# Side-chain swaps in a minibinder against protein-L-isoaspartate O-methyltransferase

The target was protein-L-isoaspartate O-methyltransferase from Gammaproteobacteria.

Target sequence: MKDPATRLIEQIRLDFEATADTTGLQSLAPEVEAALTRVPRHHFVPARQQSQAWDNTALPIGHQQTISQPFVVALMTQLLNLSPKARVLEVGTGCGYQTAILAELAREVFTIEVIPELAESARERLRTLGYDNVHTRVGDGHAGWPEEAPFDAIIVTAGAPRIPASLEEQLRPNGRMVIPVNSDWQSQDLVVATRNESGELDCQRVLAVRFVPLVGKKS

Starting binder sequence: VRYFVVDLEDKGRFFIFIGKPEFKRAYIETKDGKVTEVSISEANSPAFLKREGAVRVYYEEPDN

A model of the two together, with the target as the first chain:
Amino acid sequence: MKDPATRLIEQIRLDFEATADTTGLQSLAPEVEAALTRVPRHHFVPARQQSQAWDNTALPIGHQQTISQPFVVALMTQLLNLSPKARVLEVGTGCGYQTAILAELAREVFTIEVIPELAESARERLRTLGYDNVHTRVGDGHAGWPEEAPFDAIIVTAGAPRIPASLEEQLRPNGRMVIPVNSDWQSQDLVVATRNESGELDCQRVLAVRFVPLVGKKS
Amino acid sequence: VRYFVVDLEDKGRFFIFIGKPEFKRAYIETKDGKVTEVSISEANSPAFLKREGAVRVYYEEPDN
């Protein structure tokens, strides 16, 4: 009998294979899989959502926010191409699940949450779980964390109309940013941006996210 | 009833929810036009959609 976490990881592996042509990632990396195994996702999910904690889907966490789909967490993490020595900025702490995954893979994680109640609960949860390499701040993440810049990697877990200039400036040369960027009124693209040696961003759209118009009555 | 519709035959068209709306039900459509109800988790899985030969996904939106 496979436990729910094992089944989830198997689903994520298949999703990586299914999207390889689009994302350029042929398989779930062993180090990302190990992080997914070590981080107890159910600790980040509210009591009412516990039966779905290990489902491959986003779940509500209050304050109109969600814990991201596990495949999305794994994909965005792997796209960052982290080294164990990396200093990572996360914009949008949320419940702290993505933060914990990053903390398993990087030297330090700096994470910003605009909603104070989410920030405080995530900070306490991460401390209780033993993630001593996580630094939290309440604030507007689009301004980044200039006092700790530059970062080897930046991940943004909330949609943005464009890549914020402050985050671009805080990315180390040859660093990576993974960010969902609005592509039209109701859709977003997941973008990987790399700061080249001349200081310019080379951007690649890796997946499309769409809100399509309503399509009449179908049941 | 309103549906959020994803056309899977467009390049780069996989739909990944970041900050998602609450959907009630999901359906997939195959090339033969057959429409089948699936779980939200199944509809959100690229591997499932490829295995089932889905060309379109319909997510039933909650009431406004």

All structures and binding effects described here are computed estimates that only experiments could confirm.

## R2→E

In the presence of R2→E, predicted binding to the target appeared unaffected. In the binder's N-terminal loop, arginine had no stable target partner, and glutamate only grazed target K217. Reversing a charge so far out on the rim seemed to matter little, and the starting design remained the incumbent, the best design so far.

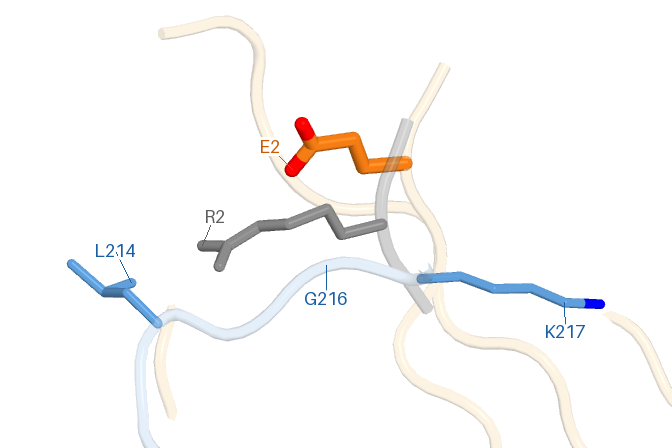
R2→E near target L214, G216 and K217, with the old side chain gray, the new one orange and target residues blue. Here and below, any dashes link polar atoms that lie close in one sampled model; the description keeps to bonds found in a majority of the models.

## Y3→V

Y3→V was expected to leave binding as it was. Neither residue made lasting contact with the target from this spot in the binder's first strand. The pose shifted and binder F14 came away from target L207, at no evident net cost. The swap was not kept.

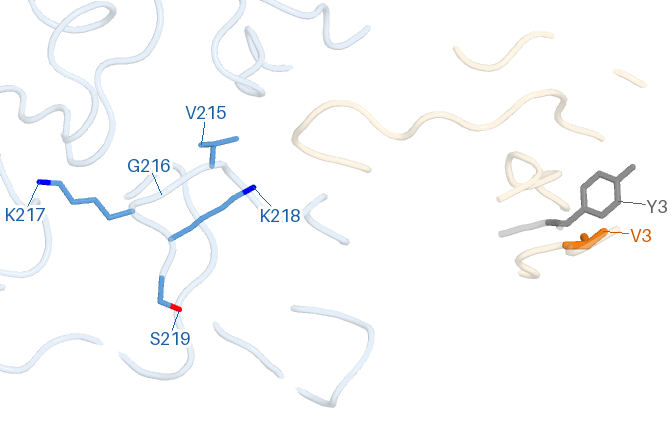
Y3→V with target residues V215 through S219.

## I18→N

When I18→N was modeled, the complex with the target was greatly stabilized. Isoleucine in this binder loop had simply rested against target V72. Asparagine kept that contact, added packing against target S68 and F211, and hydrogen-bonded to S68 and the Q69 backbone. Its own backbone bonded to target T66 and the R210 backbone.

Elsewhere, binder K11 reached target S187 and A208, and binder F14 met target A18. The site probably favored a small amide because it offered polar groups that a hydrocarbon could not satisfy. This mutant became the incumbent.

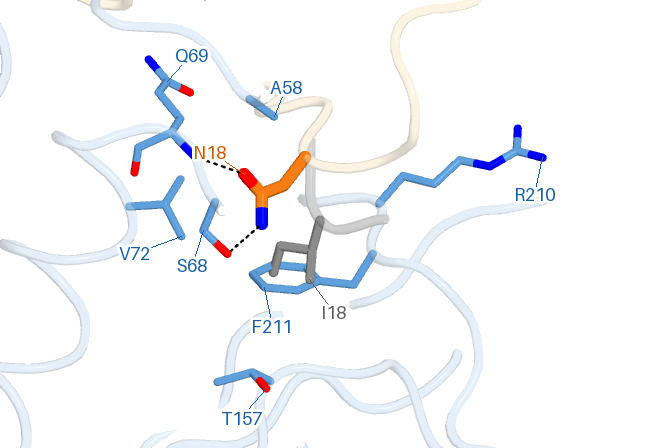
I18→N among target S68, Q69, V72, R210 and F211.

## A47→L

There was reason to expect that A47→L made binding much weaker. Alanine in the binder's second helix had nestled against target L14 and D15, with a backbone hydrogen bond to D15. Leucine touched target L14 and A18 but lost D15. The bonds from binder S45 to target D15 and binder N18 to target T66 also disappeared, suggesting that the extra bulk displaced the helix. The incumbent stayed.

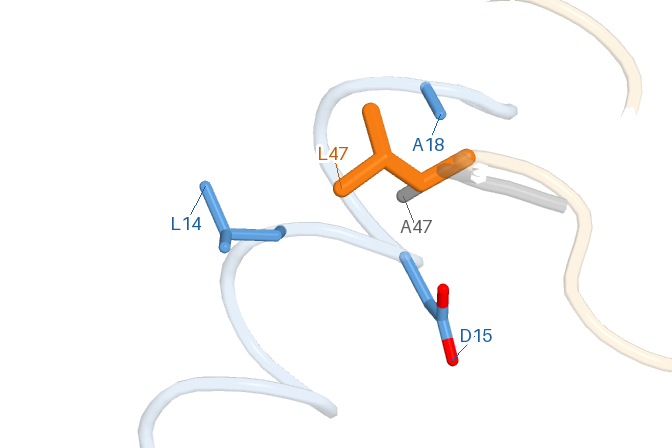
A47→L beside target L14, D15 and A18.

## F14→R and A47→H

With F14→R and A47→H both present, computed binding appeared diminished. In the binder loop, arginine retained target L207 but traded phenylalanine's packing on A18 and T19 for a salt bridge to target D21. Histidine preserved alanine's contacts.

Binder N44 gained a bond to target T57, while binder K11 lost its contacts and binder N18 lost target T66. Neither swap could be blamed alone, and both were dropped.

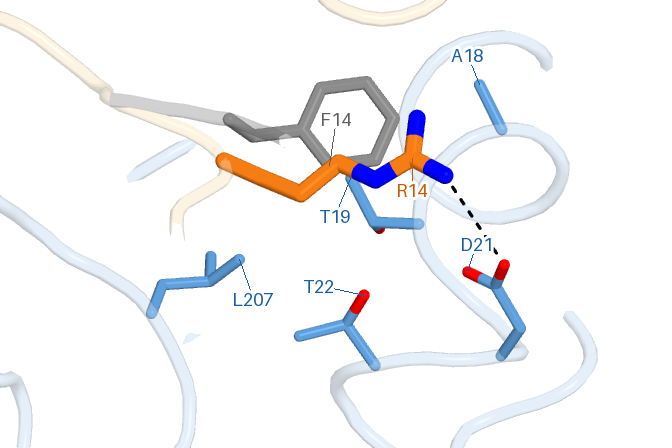
F14→R with target A18, T19, D21 and L207.

## A47→I

A47→I was expected to weaken binding. Isoleucine kept the backbone bond to target D15 and the contact with L14, but packed against target A18 in place of D15. As with leucine, a larger side chain seemed to fit poorly where the binder helix met the target helix. Alanine was retained.

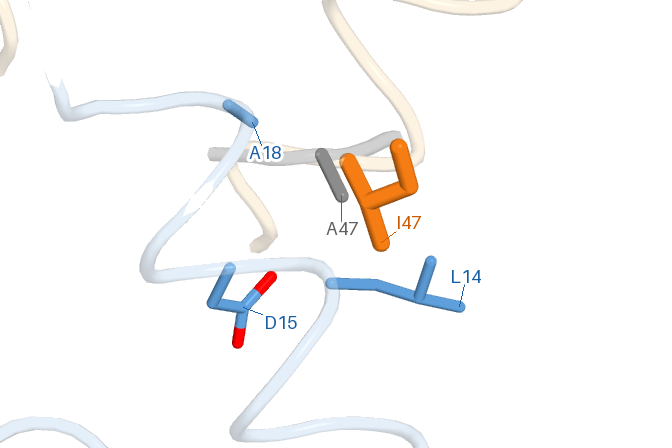
A47→I facing target L14, D15 and A18.

## F14→M

Modeling F14→M gave a less stable complex. Methionine formed a backbone-to-backbone bond with target A208 but reproduced none of the ring's packing on target A18, T19 and L207. Binder R13 replaced K11 against target A208, and the bonds to target S187 and T66 were lost. A flexible chain was apparently a poor substitute for a broad ring, and the incumbent held.

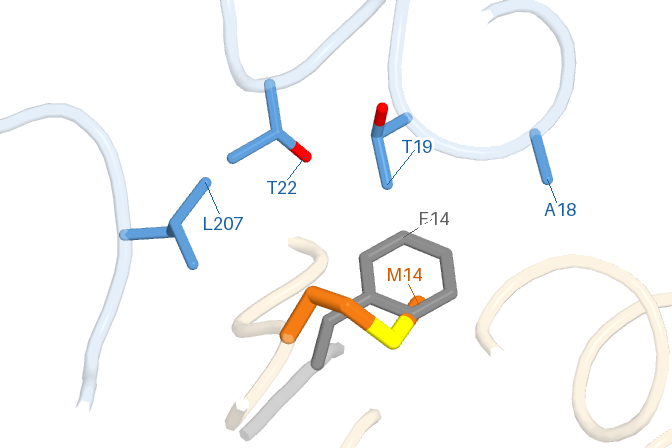
F14→M near target A18, T19, T22 and L207.

## N44→H

There was reason to expect weaker binding from N44→H. In the binder's first helix, histidine kept asparagine's backbone bond to target Q69 and added a hydrogen bond to target T57. However, binder K11 lost target S187 and A208, and binder F14 lost target A18. Those distant losses may have outweighed the local gain, and the mutant was set aside.

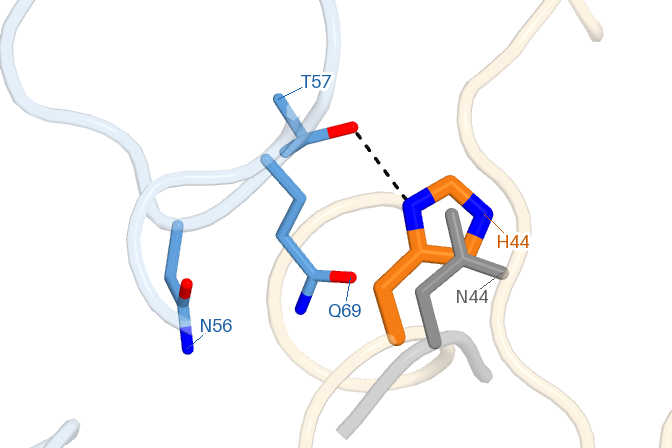
N44→H alongside target N56, T57 and Q69.

## F14→L

In the presence of F14→L, predicted binding appeared reduced. Leucine still lay against target T19 and L207 and gained a backbone bond with A208, but missed target A18. Binder K11 lost its contacts, and binder G19 lost its backbone bond with target R210. Together with methionine, this suggested that hydrophobicity alone could not replace the ring's shape. Phenylalanine stayed.

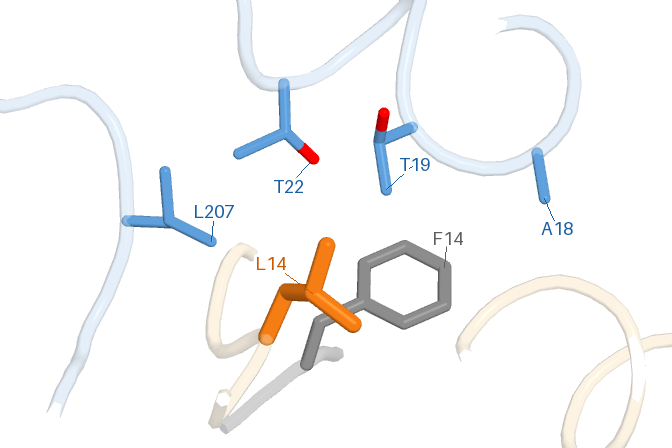
F14→L with target A18, T19, T22 and L207.

## A47→P

A47→P was predicted to weaken binding. Proline packed against target L14, D15 and A18, but it has no backbone NH to donate, and alanine's hydrogen bond to D15 vanished. Binder G12 gained a bond to target T22, while binder N44 and K11 lost their contacts. The missing donor probably contributed to the decline, and the incumbent was unchanged.

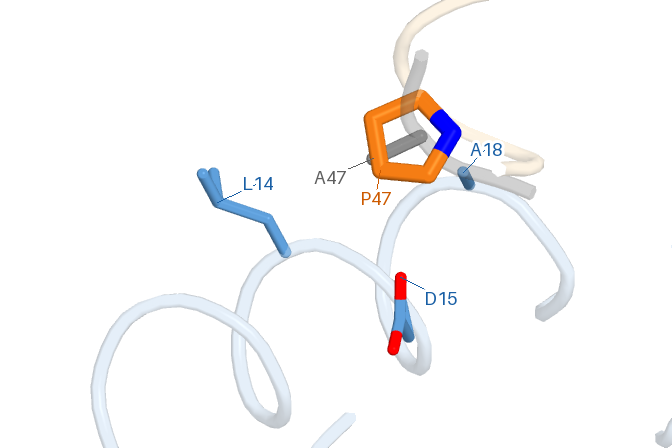
A47→P next to target L14, D15 and A18.

## N18→Q and S45→N

When N18→Q and S45→N were modeled together, the complex was destabilized. Glutamine, a methylene longer than asparagine, engaged target Q69 more fully but lost the hydrogen bonds to target S68 and T66. At binder loop position 45, asparagine merely brushed target D15, to which serine had bonded.

Binder G12 gained target T22, and binder K11 disengaged. Either swap could have spoiled the hydrogen-bond geometry, and neither was carried forward.

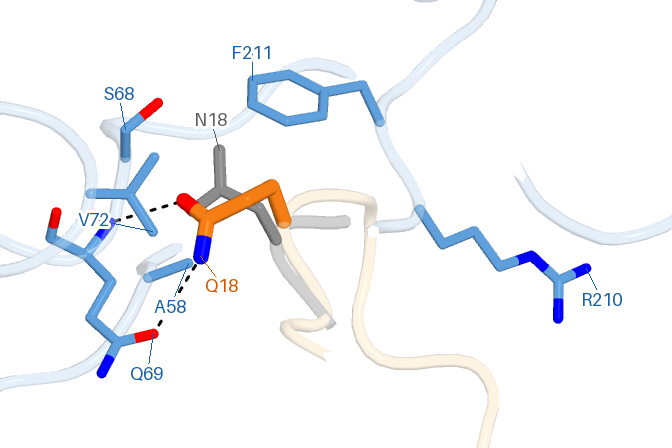
N18→Q among target S68, Q69, V72, R210 and F211.

## P46→K

There was reason to expect that P46→K made binding far weaker. Proline, at the start of the binder's second helix, had sat against target D15, T19 and F71. The mutant could not be placed reliably on the target, so lysine's contacts were unknown. A long, charged chain may have been a poor match for this partly hydrophobic patch. The incumbent stood.

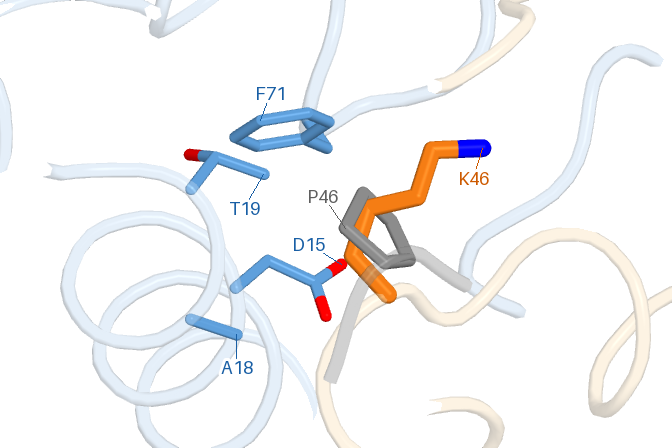
P46→K with target D15, A18, T19 and F71.

## I16→P

With I16→P in place, modeled binding appeared diminished. From the binder's second strand, isoleucine had packed against target F71 and V72 while pairing its backbone with target A208 and R210. Proline lost all of this and only skimmed target Q69, and binder K11 and F14 also shed contacts. Proline suits strand pairing poorly, which likely explained the decline. The swap was discarded.

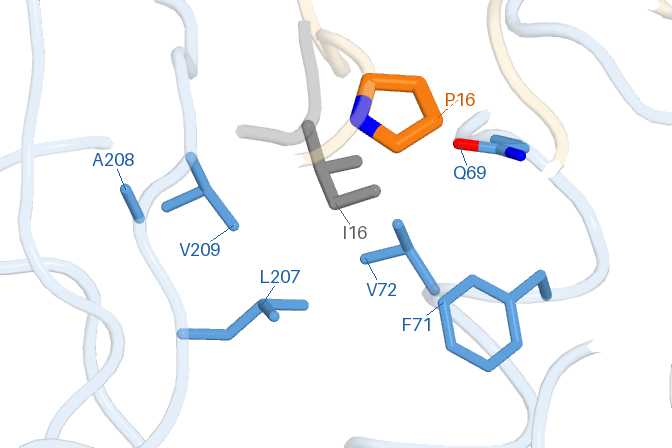
I16→P near target Q69, F71, V72 and A208.

## P46→I

P46→I was expected to reduce binding. Isoleucine kept target T19 and made a backbone bond to D15, but gave up proline's packing on target D15 and F71. Binder N44, S45 and K50 gained contacts nearby, while binder K11 and F14 lost some. Proline's compact ring seemed to be worth more than the new bonds, and it was retained.

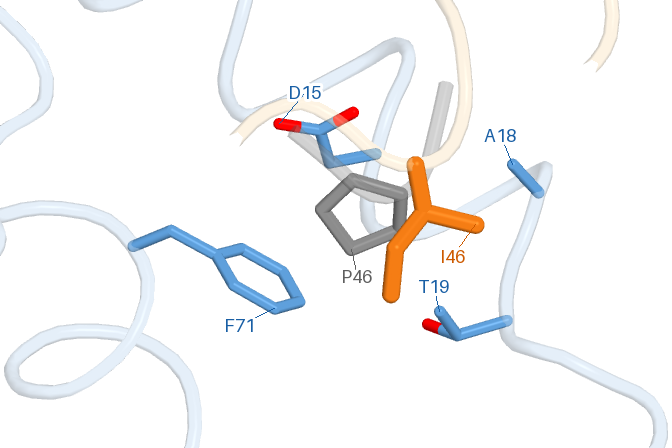
P46→I beside target D15, A18, T19 and F71.

## K20→P

When K20→P was modeled, the complex was stabilized. Lysine in this binder loop had made only glancing contact with target P60 and T66, whereas proline settled against target Q64, T66 and V212. Its ring probably supplied a closer-fitting surface and may have stiffened the loop carrying binder N18. This mutant, now bearing I18→N and K20→P, became the incumbent.

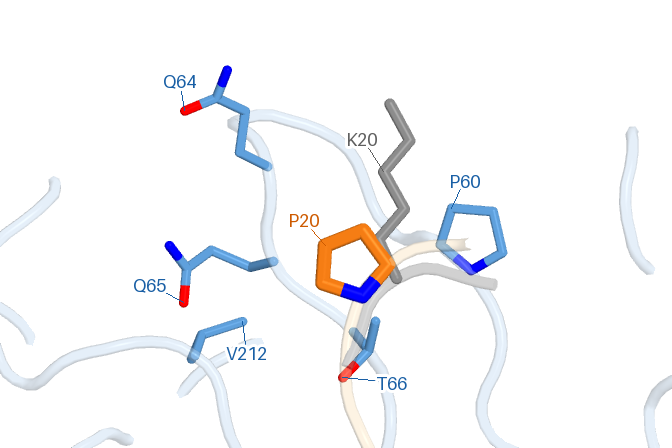
K20→P among target P60, Q64, T66 and V212.

## E22→L

There was reason to expect that E22→L made binding neither stronger nor weaker. Glutamate in this binder loop had no persistent target contact, and leucine reached target P60. That small hydrophobic contact apparently added too little to matter, so glutamate stayed.

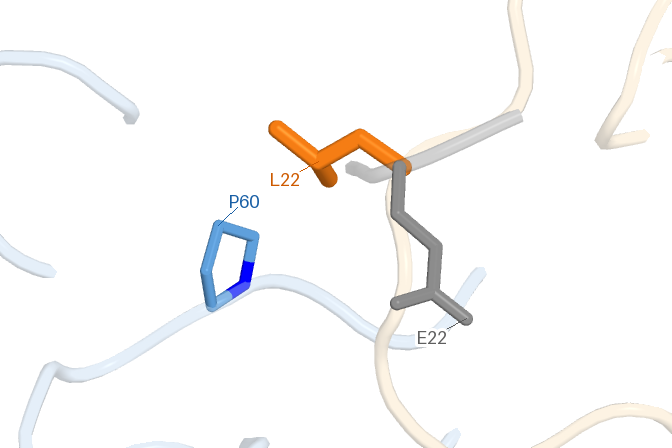
E22→L near target P60, with the old binder laid onto the new pose.

## F17→D and S45→Q

In the presence of F17→D and S45→Q, predicted binding appeared enhanced. In the binder's second strand, phenylalanine had leaned on target R210, and aspartate formed a salt bridge with it instead. Glutamine exchanged serine's bond to target D15 for packing on target N56, while binder F14 slipped off target L207.

Charge pairing was a plausible source of the gain, but neither swap was tested alone. Both entered the new incumbent.

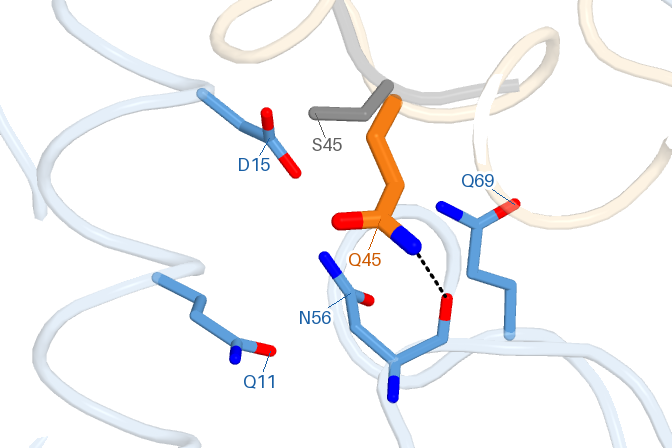
S45→Q with target Q11, D15, N56 and Q69.

## E22→D and A47→V

Together, E22→D and A47→V were expected to weaken binding sharply. In the new incumbent, binder E22 formed a salt bridge with target R210, which the shorter aspartate did not maintain. Valine kept target L14 and the backbone bond to D15 but lost alanine's packing on D15. Binder Q45 left target N56, and binder F14 gained target T22. Shorter reach and added bulk may both have contributed, and the incumbent held.

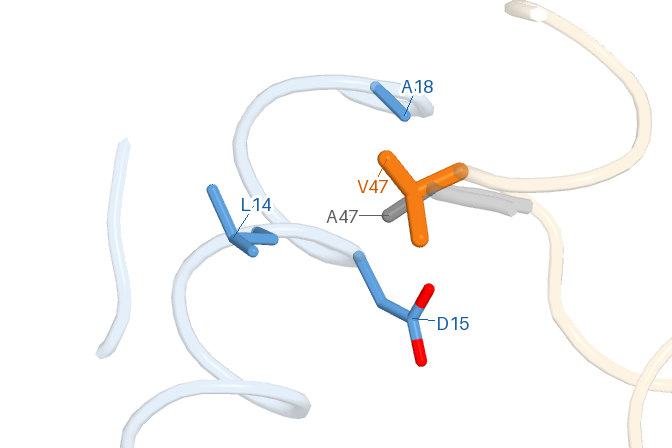
A47→V facing target L14, D15 and A18.

## The design with F17→D, I18→N, K20→P and S45→Q

The best design overall carried these four swaps. It was predicted to bind far better than the start, with a confidently modeled interface.

Final binder sequence: VRYFVVDLEDKGRFFIDNGPPEFKRAYIETKDGKVTEVSISEANQPAFLKREGAVRVYYEEPDN

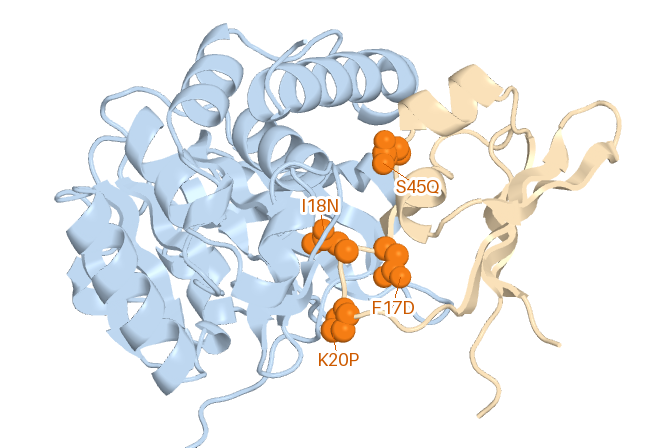
The whole final complex, with the target pale blue, the binder pale orange and side chains that differ from the start as orange spheres.

## What this target wants from a binder

The predictions favored a binder strand paired with the target backbone at A208 and R210, with hydrophobic binder I16 against target F71 and V72. Just beyond it, a short amide at binder position 18 gave the largest predicted gain, bonding to target S68 and Q69. Proline suited binder position 20. Acidic binder D17 and E22 both paired with target R210, although D17 was tested only alongside Q45, and E22 had been replaceable before its salt bridge formed.

Against the target helix spanning L14 to T19, the predictions favored an aromatic ring at binder position 14, proline at 46 and a small alanine at 47. They disfavored anything larger at 47, aliphatic replacements at 14, lysine or isoleucine at 46, histidine at 44 and proline within the strand at 16.